# Fitting a minibinder to a bacterial DUF3368 protein

The starting design is a 67-residue, three-helix minibinder. It lays its second helix across an arginine-rich surface of the target, a bacterial DUF3368 domain-containing protein. All structures and binding outcomes here come from computation, not measurement.

Target: MAGRSSVERGVVSDRPPVVSNASPLIALNQIERLALLELLFGDVLVPPAVTAECQSIVAFPDWVRERPLGQPIGPRLLKLTLGLGESEAISLAIERNAQRVLLDERRARQSARALGLRPLGTLGILLAAKRRGHLSEIRPCLSQLAEHGFRVSPQLRAEVLLSAGELP

Starting binder: SMEEEIKKLKAMLREVRDKPEDDQEEILDLAFQLYEDLDESEEAGEEAKEELKELIKKIRKLYKEVQ

Modelled complex:
Amino acid sequence: MAGRSSVERGVVSDRPPVVSNASPLIALNQIERLALLELLFGDVLVPPAVTAECQSIVAFPDWVRERPLGQPIGPRLLKLTLGLGESEAISLAIERNAQRVLLDERRARQSARALGLRPLGTLGILLAAKRRGHLSEIRPCLSQLAEHGFRVSPQLRAEVLLSAGELP
Amino acid sequence: SMEEEIKKLKAMLREVRDKPEDDQEEILDLAFQLYEDLDESEEAGEEAKEELKELIKKIRKLYKEVQ
């Protein structure tokens, strides 16, 4: 089994790839922070269903790359009542031994963890970006996400801001 | 189940003390994901939420500032 990532942009990387569902791409695009994904991960892979979902919403930069599934989605995964984009993202992440799979929905995250994957949501991306010095403040990002309907409970918001050092 | 996922998180914390910062960040991410899952759930998870808050606090102490 060939375990290497295929990257055409002249970058030779030993890192396992990152695969994304549509929600983190859409959310970060809405707040004009899509570039954080490149800063954190370099290239990001997406399956065909995610491309289709984002097609009229997110203009993919060169580092967001579509990759086909090598195998059909398994019947067990299809029966988990996940969206097609989520199912394809999880399948692609398994095939590529992905470092992370970017998912925001609870059932998709739970399914990915049960399959031994390492999901990461939009909030986790923001926290990682701040810790790595790519983002100075998370608080305005949370406000912008809320404006676009990305819901975060007051308790989770407080814990995220406390961990980011942005609470008094 | 949530109980099994919290048990997995605790096991990861026991192993992290000598690990690079990336592993500690990943453990924090898992803790927040579990907390978010409980917030989205109807089930009363008050004890689990309090346990996760304490684990998040412990993780923050282990994940020393790299500012």

Residues numbered 100 or above belong to the target, and lower numbers to the binder. Acidic side chains along helix 2 pair with the target's R100, R106, R109, R113, R118 and R132. Between them, the binder's F32 rests against L127, L156 and V160, with Y35 alongside. Each mutant is made from the running best, initially this design, and compared with it.

## Helix 2 and its flanking helices

Could E25D with Y35Q cost the binder some of its grip? Yes, the predicted grip loosens. Both sit in helix 2. The shorter D25 trades a salt bridge with the target's R132 for one with R131, while Q35 gives up tyrosine's packing against Q155, L156 and E159. The lost ring is a plausible cause, though the mutations are not tested separately.

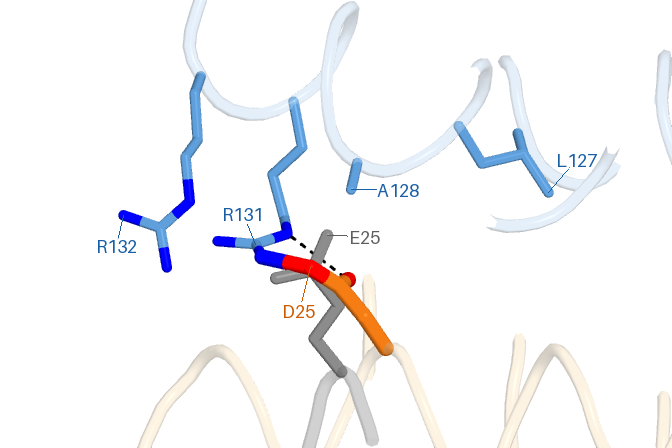
E25D beside the target's A128, R131 and R132, with the old side chain gray, the new one orange and target residues blue. These views use one predicted model apiece and draw its polar contacts as dashes; a bond that most other predictions lack is treated as absent in the text.

Is L30A with Y35F bad news for binding? Yes, predicted binding suffers badly, and the mutant has no reliable placement. Alanine removes most of the helix 2 side chain that leans on the target's R113, and phenylalanine removes tyrosine's hydroxyl. Either loss might matter.

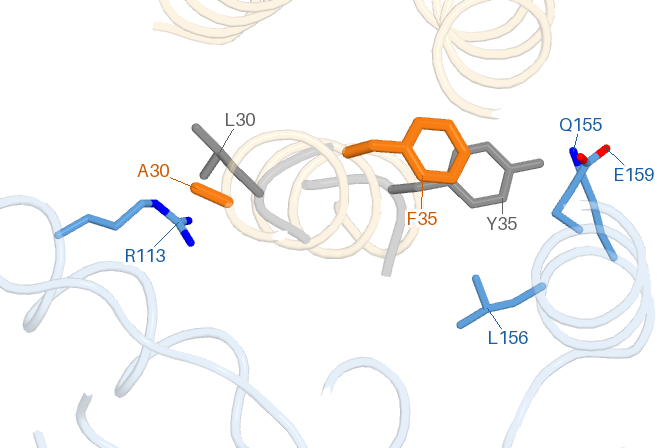
Y35F and L30A with the target's R113, Q155, L156 and E159.

How do E25A and L30P affect affinity? Predicted affinity falls sharply, again without a trustworthy pose. Alanine cannot form E25's salt bridge to R132, and proline, lacking a backbone NH, probably disturbs the main binding helix.

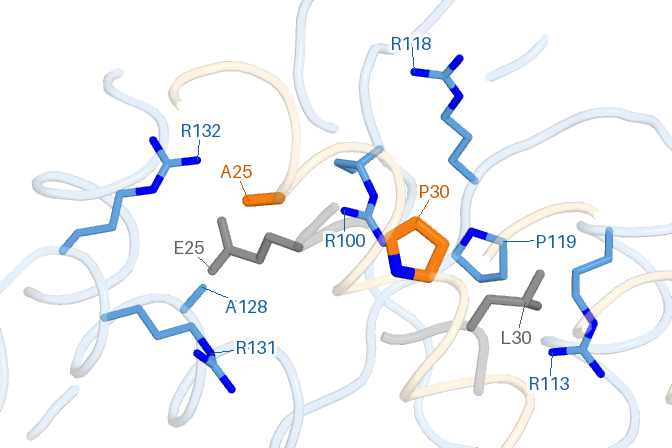
E25A and L30P, laid onto the earlier pose, near the target's R113, R131 and R132.

Is the effect of E5W with L34D positive, negative or null? Negative for predicted affinity, and the placement becomes uncertain. Tryptophan removes the charge with which helix 1 pairs with R113. L34, in helix 2, only grazes that arginine, so it may serve mainly the binder's own fold, where aspartate would be a poor substitute.

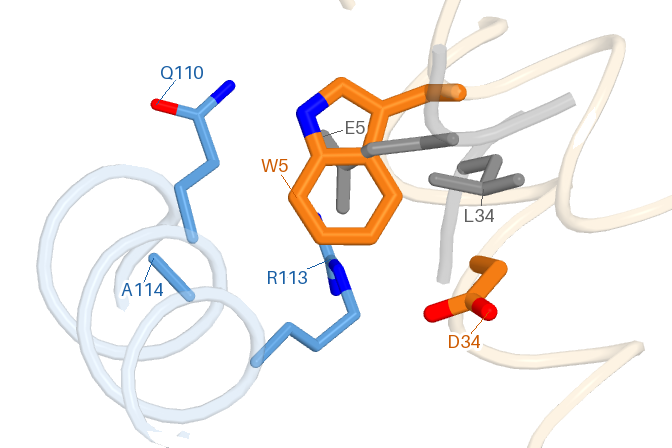
E5W and L34D, laid onto the earlier pose, with the target's Q110, R113 and A114.

Would Y35R with I56H make a stronger or a weaker candidate? Weaker, the prediction suggests. R35 still lies against Q155 and L156 but loses E159, forming no salt bridge despite the opposite charge. In helix 3, H56 packs against E159, which isoleucine only brushed. New bonds elsewhere, including D29 to R113, apparently do not compensate.

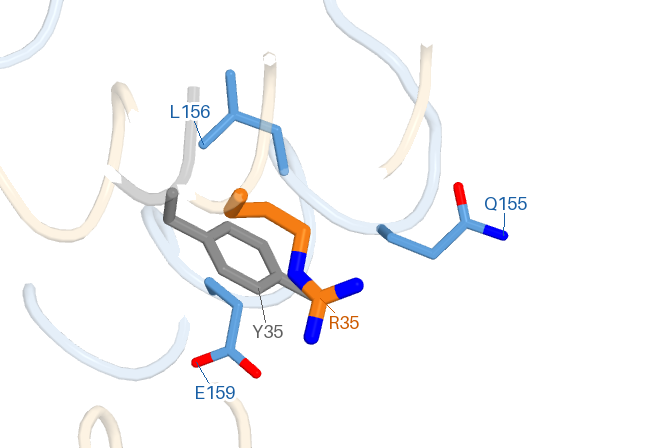
Y35R with the target's Q155, L156 and E159.

## The middle of helix 2 and its surroundings

Could Q33S with E36Q weaken the binder's hold? No, the modelled hold tightens, and this mutant becomes the running best. S33 keeps the hydrogen bond to R113 but drops glutamine's contacts with R109 and P119. Q36 still packs against R109 and L156, without the salt bridge. Meanwhile F32 exchanges contact with E159 for the hydrophobic L123, so the pair may let the ring settle more comfortably.

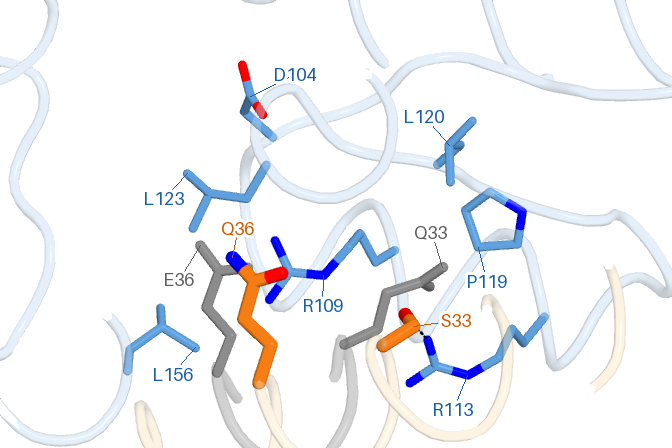
Q33S and E36Q among the target's R109, R113, P119, L123 and L156.

Do L28K and L34Q spell trouble? Yes, computed binding drops steeply and no dependable pose emerges. These helix 2 leucines lie against R131 and R113, respectively. Lysine could repel R131, and glutamine, like aspartate earlier, takes a hydrophobic side chain away from position 34.

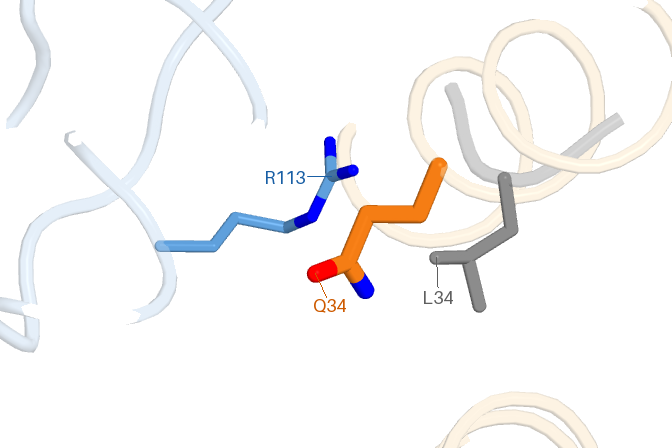
L34Q, laid onto the earlier pose, beside the target's R113.

What do E3K and L28A do to affinity? Predicted affinity increases, and both are carried forward. Position 3, in helix 1, makes no lasting target contact with either side chain, and A28 only skims R131, where leucine packed. The contacts do not explain the gain, but position 28 evidently need not be large.

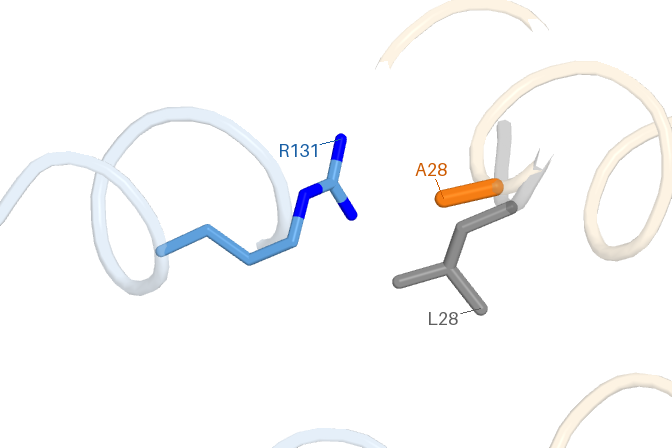
L28A beside the target's R131.

## The ends of helix 2 and the face between them

Does E40H with K49I have a positive, negative or null effect? A strongly negative one on predicted binding. At the far end of helix 2, H40 loses the salt bridge to R109 and hardly reaches R106. In helix 3, I49 loses lysine's hydrogen bond to Q155. Neither replacement can readily play the old polar role.

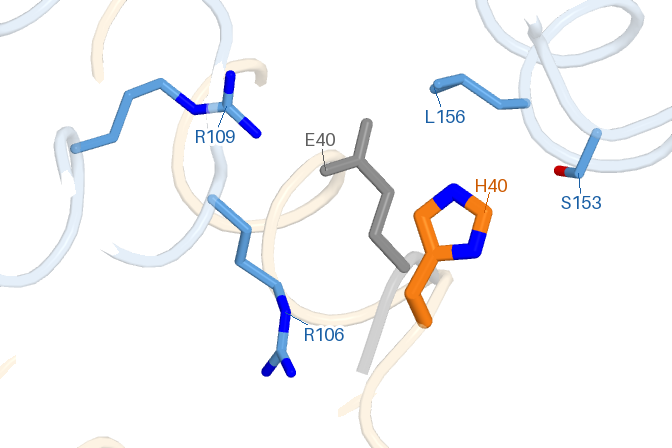
E40H with the target's R106, R109, S153 and L156.

Would S33Q with Q36E, restoring the starting residues, give a stronger or a weaker candidate? Much weaker, by prediction. The binder shifts: Q33 hydrogen-bonds to R109 instead of R113, and E36 leaves R109 for S153. D29 loses its salt bridges to R100 and R131, and F32 loses L123. This supports serine and glutamine as a pair, without saying which matters more.

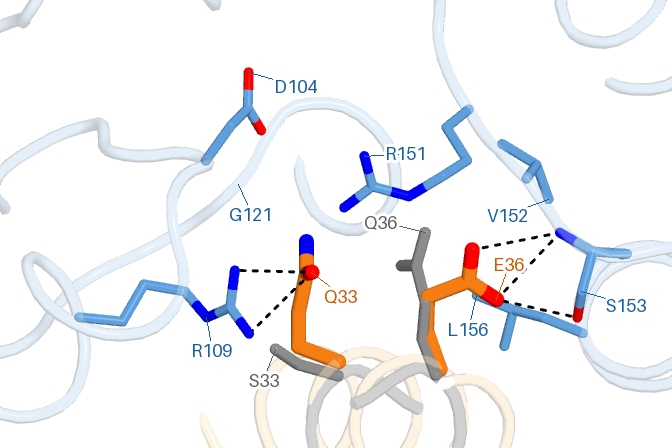
Q36E and S33Q near the target's R109, S153 and L156, with the old binder laid onto the new pose.

Might E40A with S41D loosen the grip? Yes, the computed grip slackens. A40 gives up the salt bridge to R109, as histidine did. D41 scarcely meets R106, which serine packed against, so moving the negative charge along by one residue does not seem to replace it.

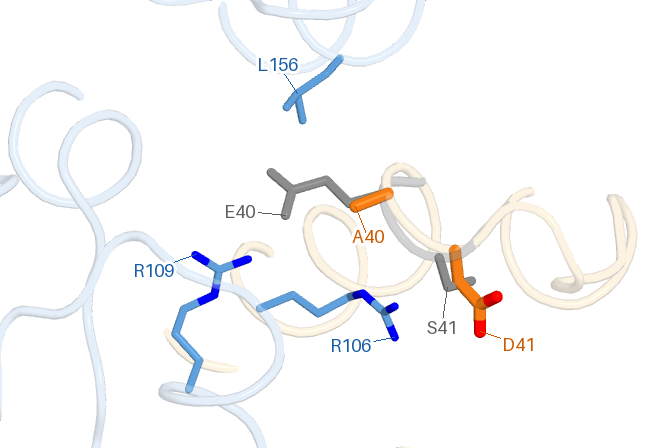
E40A and S41D with the target's R106, R109 and L156.

Is Y35I with D37E bad news? Yes, very bad for predicted binding. I35 keeps contact with L156 and E159 and adds Q155. E37 still touches R106 but loses aspartate's salt bridges to R109 and R113. The binder moves, pulling D29 from R100 and R131, and F32 from L123. Side-chain length at 37 may matter as well as charge.

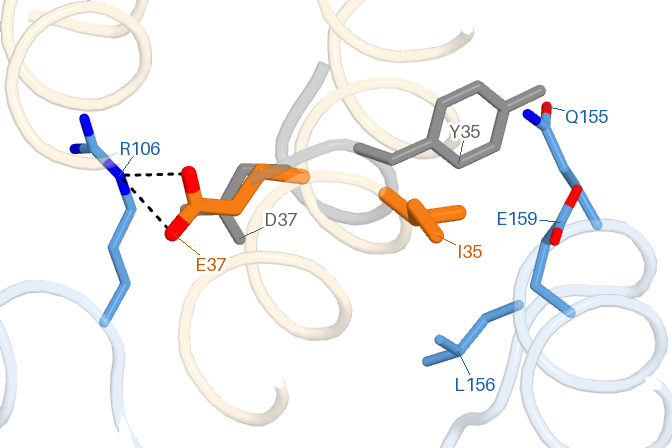
D37E and Y35I near the target's R106, Q155, L156 and E159, with the old binder laid onto the new pose.

How does affinity respond to E21L with E25D? There is no discernible predicted change, and the running best stays. Position 21, in the loop before helix 2, has no stable target contact either way. D25 keeps the salt bridge to R132 and adds R131. This tolerance hints that Y35Q was the costlier partner when E25D appeared earlier, although the background differs.

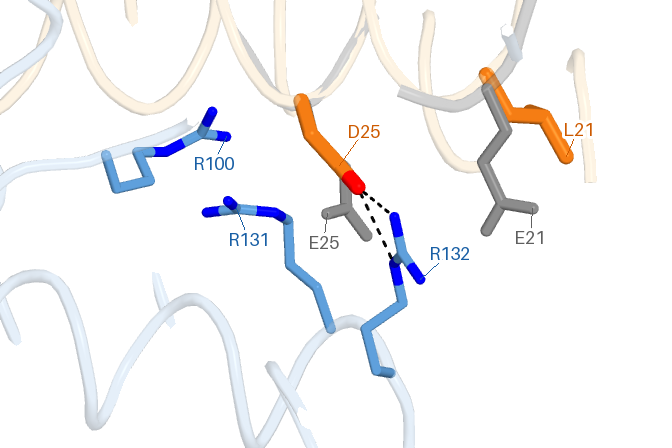
E25D and E21L with the target's R100, R131 and R132.

Is the effect of E26Q with Y35W positive, negative or null? Negative, in the model. Q26, early in helix 2, still rests on R118 but lacks the charge for a salt bridge. The bulkier W35 keeps E159 and loses L156. Either could account for the decline.

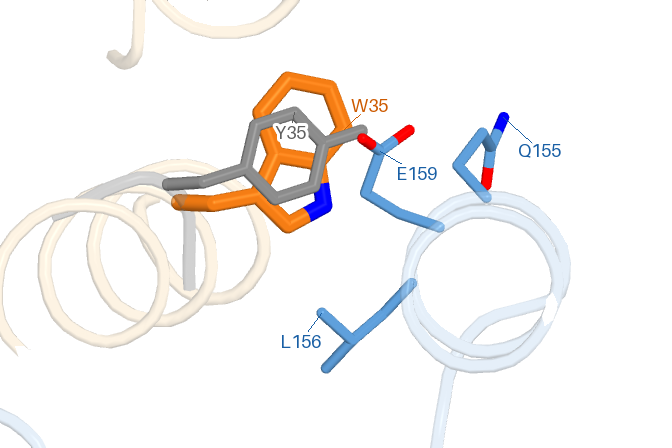
Y35W with the target's Q155, L156 and E159.

Would D37V with D39H bind more strongly or more weakly? Far more weakly, the prediction says. Valine forfeits the salt bridges to R109 and R113, and H39, late in helix 2, merely packs against S153, to which aspartate hydrogen-bonded. The binder shifts and D29 loses R100 and R131. As with D37E, this suggests that D37 helps hold the helix in register.

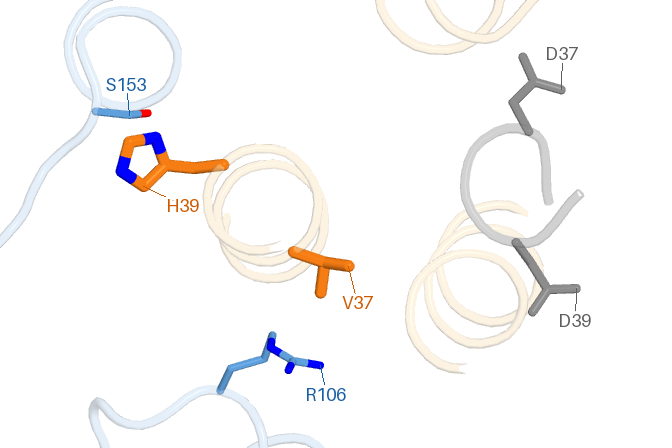
D37V and D39H near the target's R106 and S153, with the old binder laid onto the new pose.

Could P20V with S41V cost the binder some grip? No, the predicted grip tightens, and both mutations are kept. Loop position 20 stays clear of the target, and V41 packs against R106 as serine did. The larger changes lie elsewhere: in helix 1, K10 now hydrogen-bonds to Q155, and R14 and R17 form salt bridges with E159, while Y63 in helix 3 leaves R131. Replacing the loop proline may let the helices rearrange, but neither mutation is tested alone.

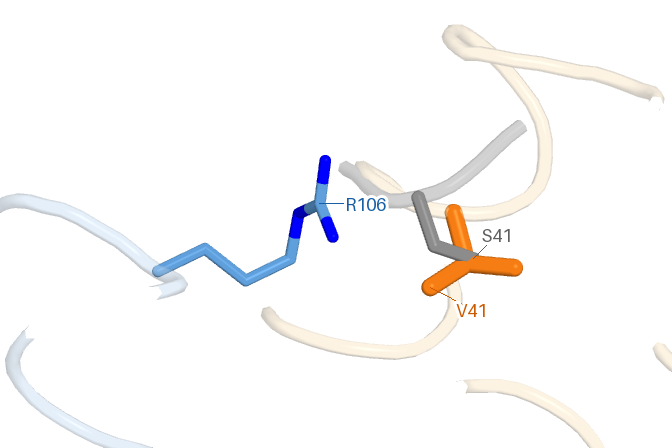
S41V beside the target's R106.

## The whole interface

This mutant is the best overall. It carries E3K, P20V, L28A, Q33S, E36Q and S41V, and is predicted to bind far better than the start, with a confidently modelled interface.

Final binder: SMKEEIKKLKAMLREVRDKVEDDQEEIADLAFSLYQDLDEVEEAGEEAKEELKELIKKIRKLYKEVQ

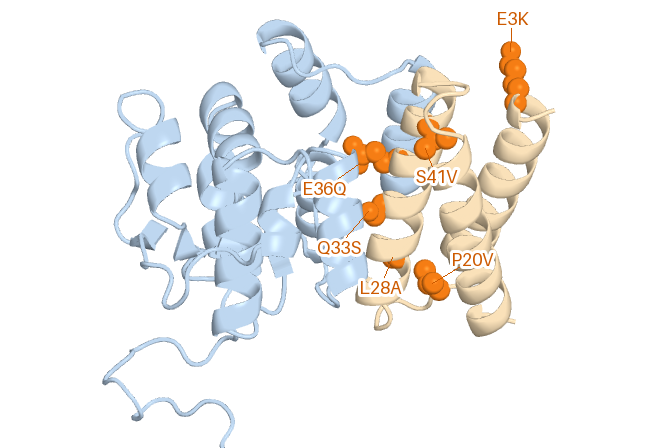
The final complex, with the target pale blue, the binder pale orange and side chains that differ from the start as orange spheres.

The predictions favor a helix with a hydrophobic center and well-placed acids on either side. The binder's F32, never mutated, supplies that center against the target's L123, G124, L127, L156 and V160. Tyrosine is favored beside it at 35, since every mutant replacing it fares worse, though always with another mutation present. Small, polar S33 and neutral Q36 are favored together.

Among the acids, D37 pairs with R109 and R113, E40 with R106 and R109, D29 with R100 and R131, and E26 with R118. Either acid appears acceptable at 25, facing R132, and D39 hydrogen-bonds to S153. The target's Q155 and E159 offer partners for basic side chains, here from helix 1.

The predictions argue against lengthening or neutralizing D37, removing the charge at 40, replacing the leucines at 30 and 34, or placing lysine at 28 beside R131. These cautions all rest on paired mutations. Even on this arginine-rich surface, the position of a negative charge appears to matter more than simply having another.